# Nanobody design review: a bacterial zinc ribbon domain-containing protein

Target, a bacterial zinc ribbon domain-containing protein: MRGRMLPCERCGRMVTIRSKGLCPACRAKELPPKERAAIRVKAKPKGKSLAVFFGAHVARLSMTRRSATGAYIPCPGVSNICHLYPKRKYKSVAEDNDNIIYLTADEHTRFDYLLDTMDFDRLLEEFGDTWLLVAKKMRDLAPRVEEAGKLKTRLLSWIEENKDYF

Starting nanobody: QVQLVEYGGGSVQAGGYLRLSCVASGSVSKILSAGWYRQAPGKERELVASIRSARRTNYADSVKGRFTISRDNAKNTVYLQMNSLKPEDTAVYYCAAKFLGEGGQTYWGQGTQVTVSS

Computed backbone of the complex, before any changes:
């Protein structure tokens, strides 16, 4: 699946293989004219703001190559840009820079699963101080989250019950 | 470098009470989970009570209603309040805990003797 890390066939860096086994940097050296022409014919303004948002974060991550847990990310890509409030349901903060944390692909997959099931105790056990940081960021962001949902309410309750960790 | 030390063991008559403390020392963060175990002579070690996060507790059936586990995160200390003690509660009591930032490792104390005489 998309979160899987494999070595780039050109540079050897561990990445999510997106195009013919190459990381984004090595993929850039393969700009086939046919693919570029197809993009121009179908170029639409919709969806470009999200792509620009992810691109800016990938560029920012490429400066440090470190996940929020301190793990090394050798070839940063979209799979490393993790939404705190998931972008599918929480569109009001989907392009909010405060709603982002950088994780390895494996960490991202695990984080999304535990957050979707609202297993905050397991998030604390597996992510430690990183989860405490994330929980605070999500609490601070909560007033800007317009969508209804259980995540915000259950998270705030969990933070109050576990305030001694903060 | 993390060490757990149990305090509060001793001898008491049936119907009495004791309060055990488990104090963490060393360069430790806050407790993620903790538990009390006991082992009587010739028997296997058994879980008595556990506490996870701030409020999730679990108890062996034999101690429900009589024992209470609690924690003080500021002191990195876990307690076991033992009421209505019975001779069958006689055992060495061990503290075990996991700490934030320690990779899920369980640390064990050396144990404290509890003796309940009839």

Every structure and binding outcome here was predicted, not measured.

## The CDR loops at the target's acidic helices

Under K30->R + L100->V, predicted binding to the target was better, and both mutations were kept. Binder K30 had rested against target D164 and Y165, whereas R30 formed a salt bridge with D129 and a hydrogen bond to the Y165 backbone. Binder L100 had met only target G128, but the shorter valine also reached L124 and Y165. The pose shifted too, so neither mutation could be credited alone.

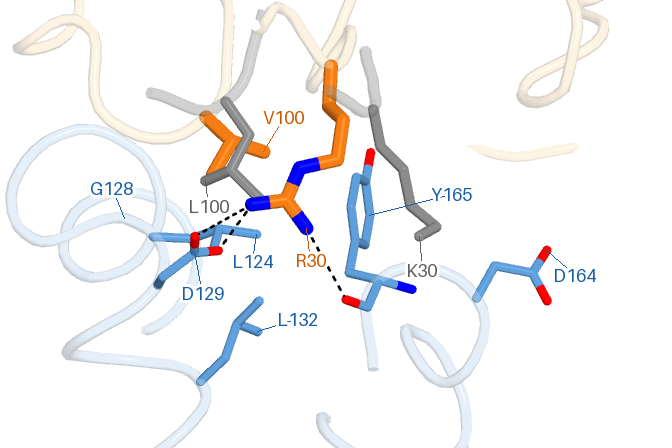
L100->V and K30->R, with old side chains gray, new ones orange and target residues, including L124, G128, D129 and Y165, blue. Only one of the repeated predictions is pictured each time, with dashes for its possible hydrogen bonds; a bond that most other predictions lack is treated as absent in the text.

Modeling suggested that, upon L32->I + V100->L + G103->N, the binder lost much of its affinity. Binder I32 lacked leucine's backbone hydrogen bond to target Y165, and N103 lacked glycine's to target E125. Binder L100 moved from target L124 and Y165 toward D129 and L132, and the shifted pose lost the salt bridge from binder R30.

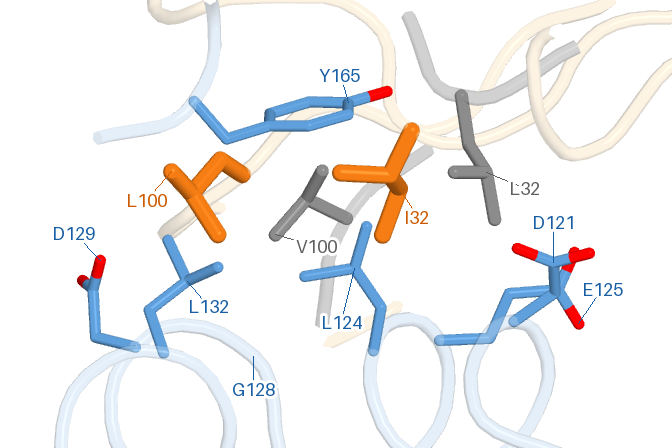
V100->L and L32->I beside target L124, E125, G128 and Y165.

The model indicated that R30->H + R56->H greatly weakened the interface, leaving no reliable pose. Binder R30 had paired with target D129, and binder R56 with target D121 and E161. Histidine, shorter and mostly neutral, probably could not sustain those salt bridges.

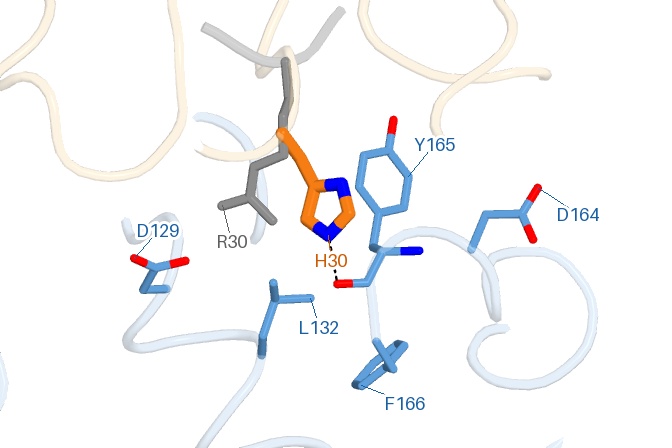
R30->H beside target D129, D164 and Y165.

The R56->K + K98->V variant's affinity was estimated to be far below that of the best design so far. Valine removed a binder positive charge near target R122, yet the complex could not be placed with confidence. Lysine may have spanned target D121 and E161 less well than arginine's broad tip, or valine may have disturbed CDR3.

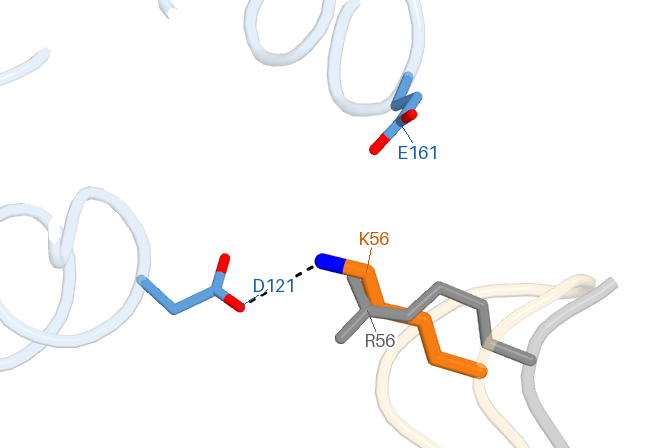
R56->K beside target D121 and E161.

## CDR1 and CDR2 around target D121 and Y165

L32->M + S53->N + A54->S was expected to strengthen the complex, and this variant became the best design so far. Flexible binder M32 kept leucine's contacts and added target D121. Binder S53 had lacked a stable partner, whereas the N53 amide hydrogen-bonded to target D121 and N162 and lay against Y165. Binder S54 only grazed the target. Nearby, binder R55 gained a salt bridge with target D164, while R56 lost its bridge with target D121.

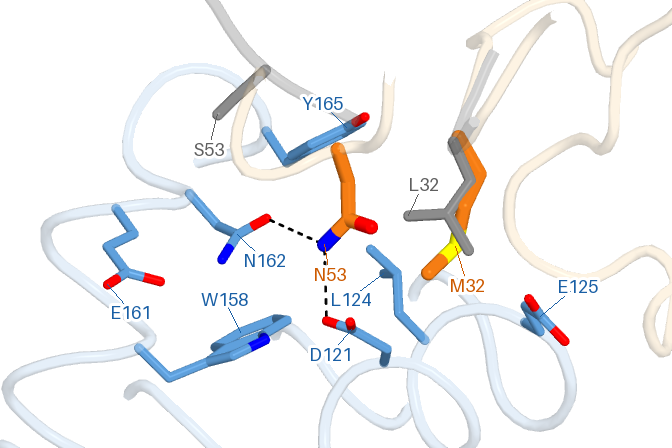
L32->M and S53->N among target D121, L124, N162 and Y165.

Under R30->K + M32->N, predicted binding was far worse, and no dependable pose emerged. Binder M32 had lain against target D121, L124 and E125, a surface that short, polar asparagine probably covered poorly. Lysine may also have missed target D129, as it had in the starting design.

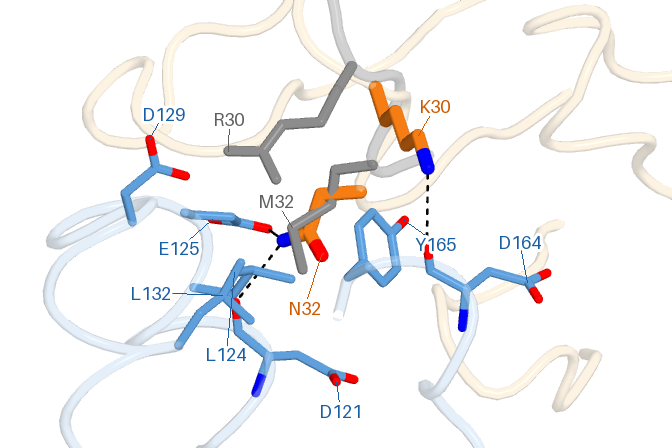
M32->N and R30->K near target L124, E125, D129 and Y165.

Modeling suggested a large loss of affinity upon M32->L + V100->L + G103->N. Binder L32 lost target D121 and Y165, L100 lost target Y165, and N103 left target E125. The backbone bonds from binder G101 also disappeared, suggesting a displaced CDR3. A new salt bridge from binder K98 to target E125 did not compensate.

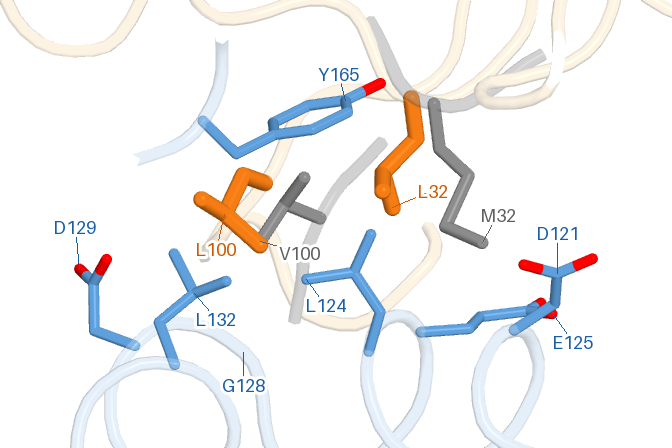
V100->L and M32->L near target D121, L124, G128 and Y165.

According to the model, N53->E + G104->N severely weakened the interface and left the pose uncertain. Binder N53 had hydrogen-bonded to target D121, which glutamate would likely repel. Binder G104 had only brushed target E125, but replacing it may have altered the loop.

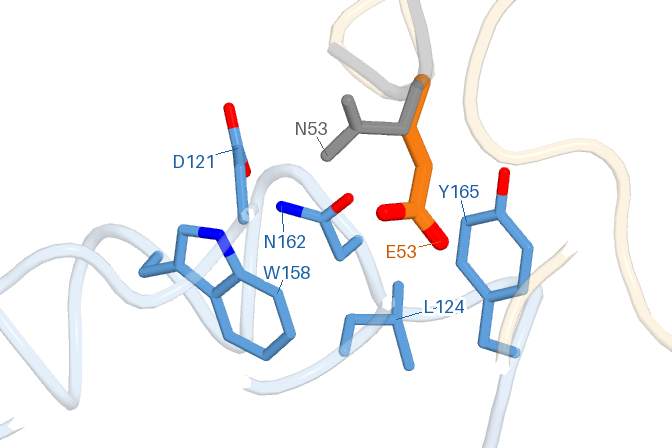
N53->E, laid onto the earlier design's pose, near target D121, N162 and Y165.

The affinity of M32->K + N53->M + G101->F was estimated to be far lower than that of the best design so far. Without a trustworthy pose, the causes could only be inferred. Lysine brought charge toward hydrophobic target L124, methionine lacked the amide that had bonded target D121 and N162, and phenylalanine added bulk where the binder backbone had met target L124 and E125.

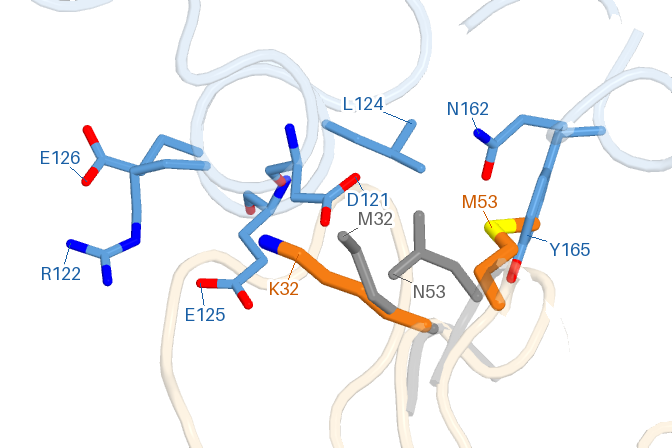
N53->M and M32->K, laid onto the earlier design's pose, near target D121, L124 and N162.

## Charged positions in CDR2 and CDR3

R55->S + E102->G + T106->E was expected to strengthen the complex, and all three mutations were carried forward. Binder S55 gave up the salt bridge with target D164, G102 kept the backbone bond to target E125, and position 106 still had no lasting contact. Binder R30 settled against target Y165, and N53 against target L124. Removing a negative charge beside target E125 may have helped, though no variant isolated it.

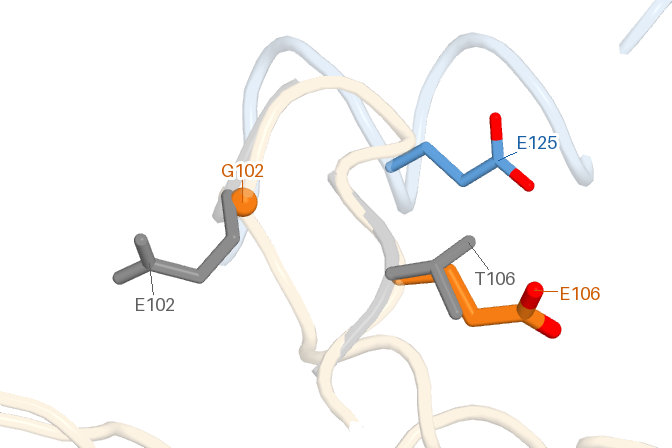
E102->G and T106->E with target E125.

Under R52->D + N53->F, computed binding was much worse. Binder D52 lost arginine's salt bridge with target D121, as a charge reversal would suggest. Binder F53 stayed against the target but could not make asparagine's hydrogen bonds to D121 and N162. Binder M32 and V100 also lost contacts with target Y165.

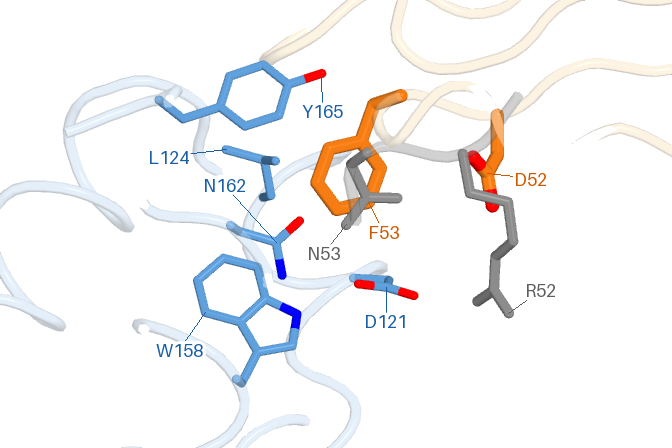
N53->F and R52->D near target D121, L124, N162 and Y165.

## CDR3 along target E125, and the neighboring loops

Modeling suggested that R30->Q + K98->I + G103->P cost the binder much of its affinity, with no convincing pose. Binder K98 had scarcely touched the target, but neutral glutamine could not replace R30's salt bridge with target D129. Proline, rigid and without a backbone NH, probably disrupted binder G103's pairing with target E125.

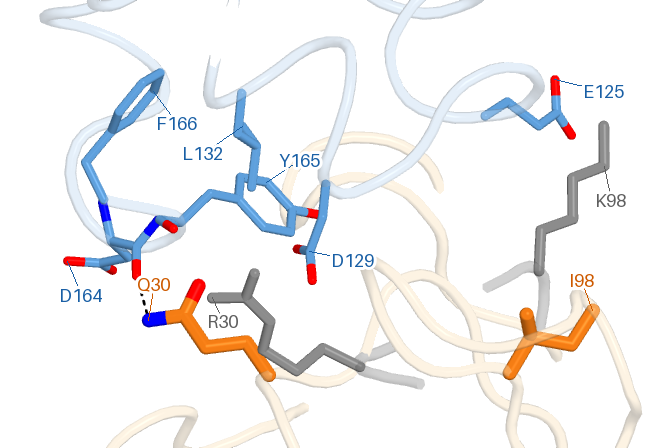
R30->Q and K98->I near target E125, D129 and Y165.

The model indicated that K98->H + G101->A + G103->S sharply weakened the interface. Binder A101 and S103 kept the glycines' backbone bonds, H98 gained a hydrogen bond to target E125, and only binder N53's contact with target L124 was lost. The contacts did not explain so large a drop.

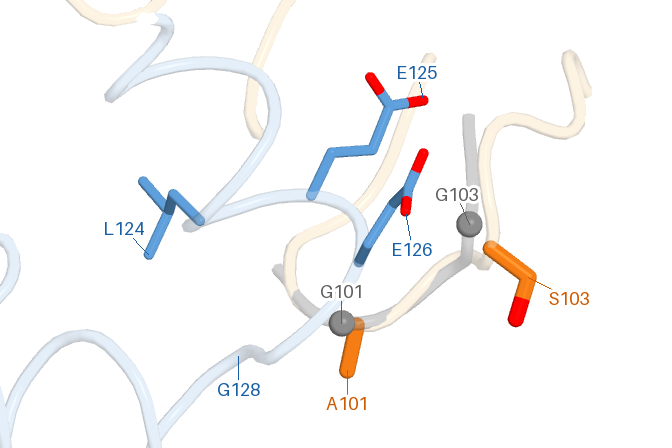
G101->A and G103->S along target L124, E125, E126 and G128.

The G102->Y + G104->L variant's estimated affinity fell far short of that of the best design so far, and its pose was unresolved. Binder G102 had bonded to the backbone of target E125, with G104 just touching that residue. Large side chains may have prevented this close approach.

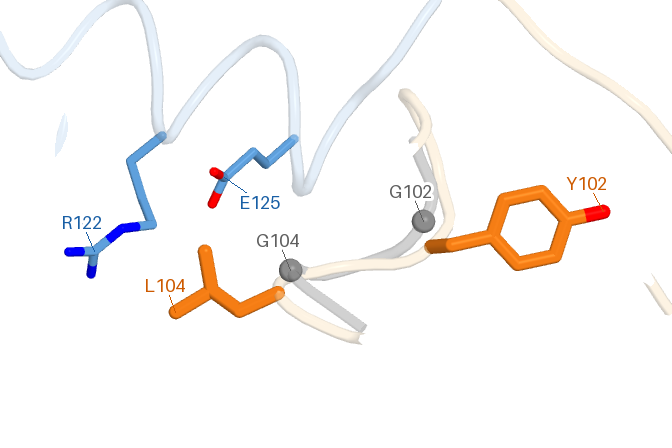
G104->L and G102->Y, laid onto the earlier design's pose, near target R122 and E125.

K98->M + V100->D was expected to weaken the complex greatly and gave no reliable pose. Binder K98 had made little contact, but V100 had nestled against target L124, G128 and Y165. Aspartate there would likely bury a charge on a nonpolar patch, close to target D129.

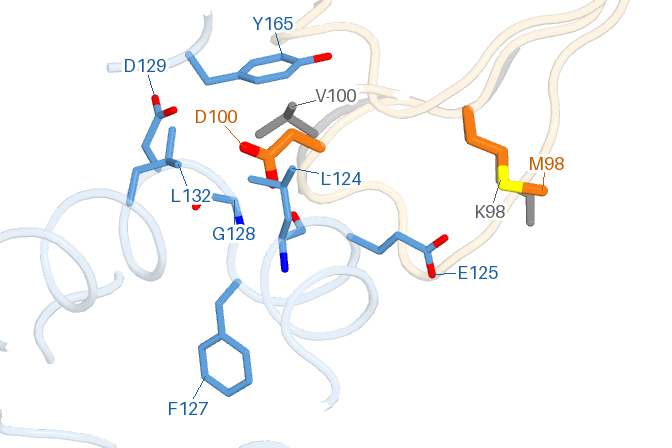
V100->D and K98->M, laid onto the earlier design's pose, near target L124, G128, D129 and Y165.

Under G102->Y + G103->N, predicted binding was far poorer, and the binder's placement was uncertain. Both binder glycines had bonded to the backbone of target E125, perhaps through a loop shape that larger residues could not easily adopt.

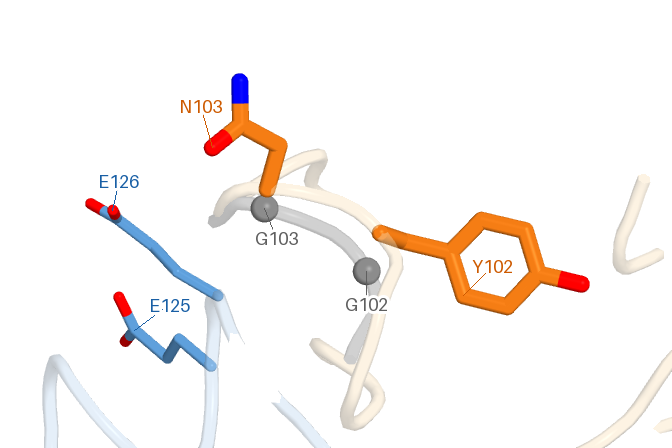
G103->N and G102->Y, laid onto the earlier design's pose, near target E125 and E126.

Modeling suggested that affinity fell steeply upon R30->K + N53->Q + S54->L. Binder K30 still held target Y165 but lost the salt bridge with D129. The longer binder Q53 kept its hydrogen bond to target D121 but lost the one to N162, along with contact with L124 and Y165. Binder L54's new contact with target D164 did not offset these losses, suggesting that side-chain geometry mattered even when charge and polarity were conserved at 30 and 53.

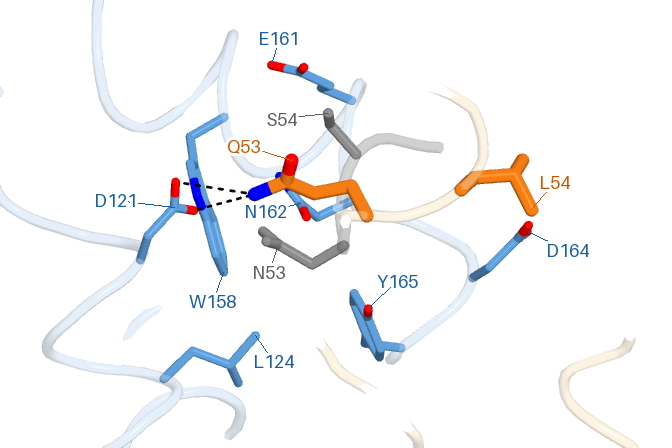
N53->Q and S54->L near target D121, N162, D164 and Y165.

In the model, M32->L + V100->L + G103->N greatly weakened the interface, as it had on the earlier background. Binder L32 lost target D121, L100 lost target G128, and N103 lost the backbone bond to target E125. Binder G104 gained a bond to target E125, but G101 lost its bond to target L124, again suggesting a poorly seated CDR3.

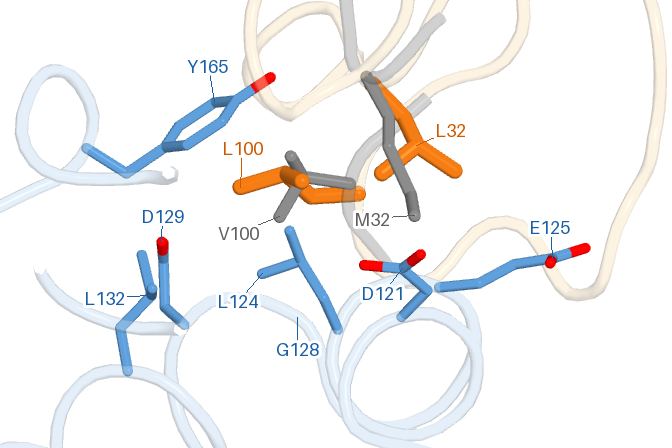
V100->L and M32->L beside target D121, L124, E125 and G128.

## The whole interface

The best design overall carried K30->R + L32->M + S53->N + A54->S + R55->S + L100->V + E102->G + T106->E and was predicted, in a confidently modeled pose, to bind far better than the starting nanobody.

Final sequence: QVQLVEYGGGSVQAGGYLRLSCVASGSVSRIMSAGWYRQAPGKERELVASIRNSSRTNYADSVKGRFTISRDNAKNTVYLQMNSLKPEDTAVYYCAAKFVGGGGQEYWGQGTQVTVSS

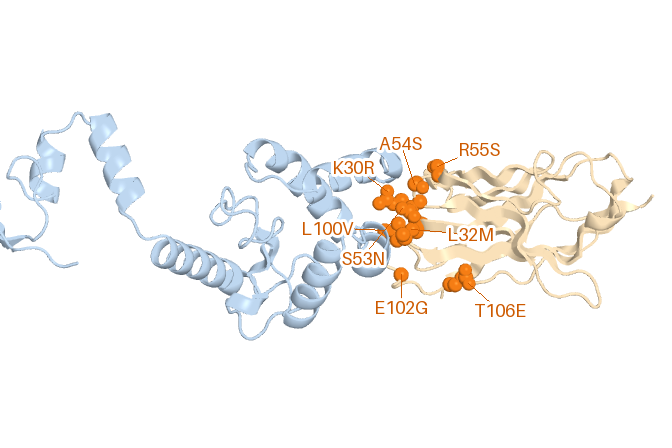
The final complex, with the target pale blue, the binder pale orange and side chains that differ from the start as orange spheres.

The predictions favored arginines at binder 30 and 52, facing target D129 and D121, and a short amide at binder 53 linking target D121 and N162. Around target L124, they favored flexible methionine at binder 32 and compact valine at 100. Target Y165 was a hub, hydrogen-bonded by binder R30, the backbones of I31 and M32, and framework R71. In CDR3, they favored glycines at 101 to 103, whose backbone paired with that of target L124 and E125.

The predictions disfavored variants with acidic residues at binder 52, 53 or 100, polar or charged residues at 32, longer side chains at 53, or replacements for R30 or the CDR3 glycines. Because every variant combined mutations, each of these preferences remained an inference.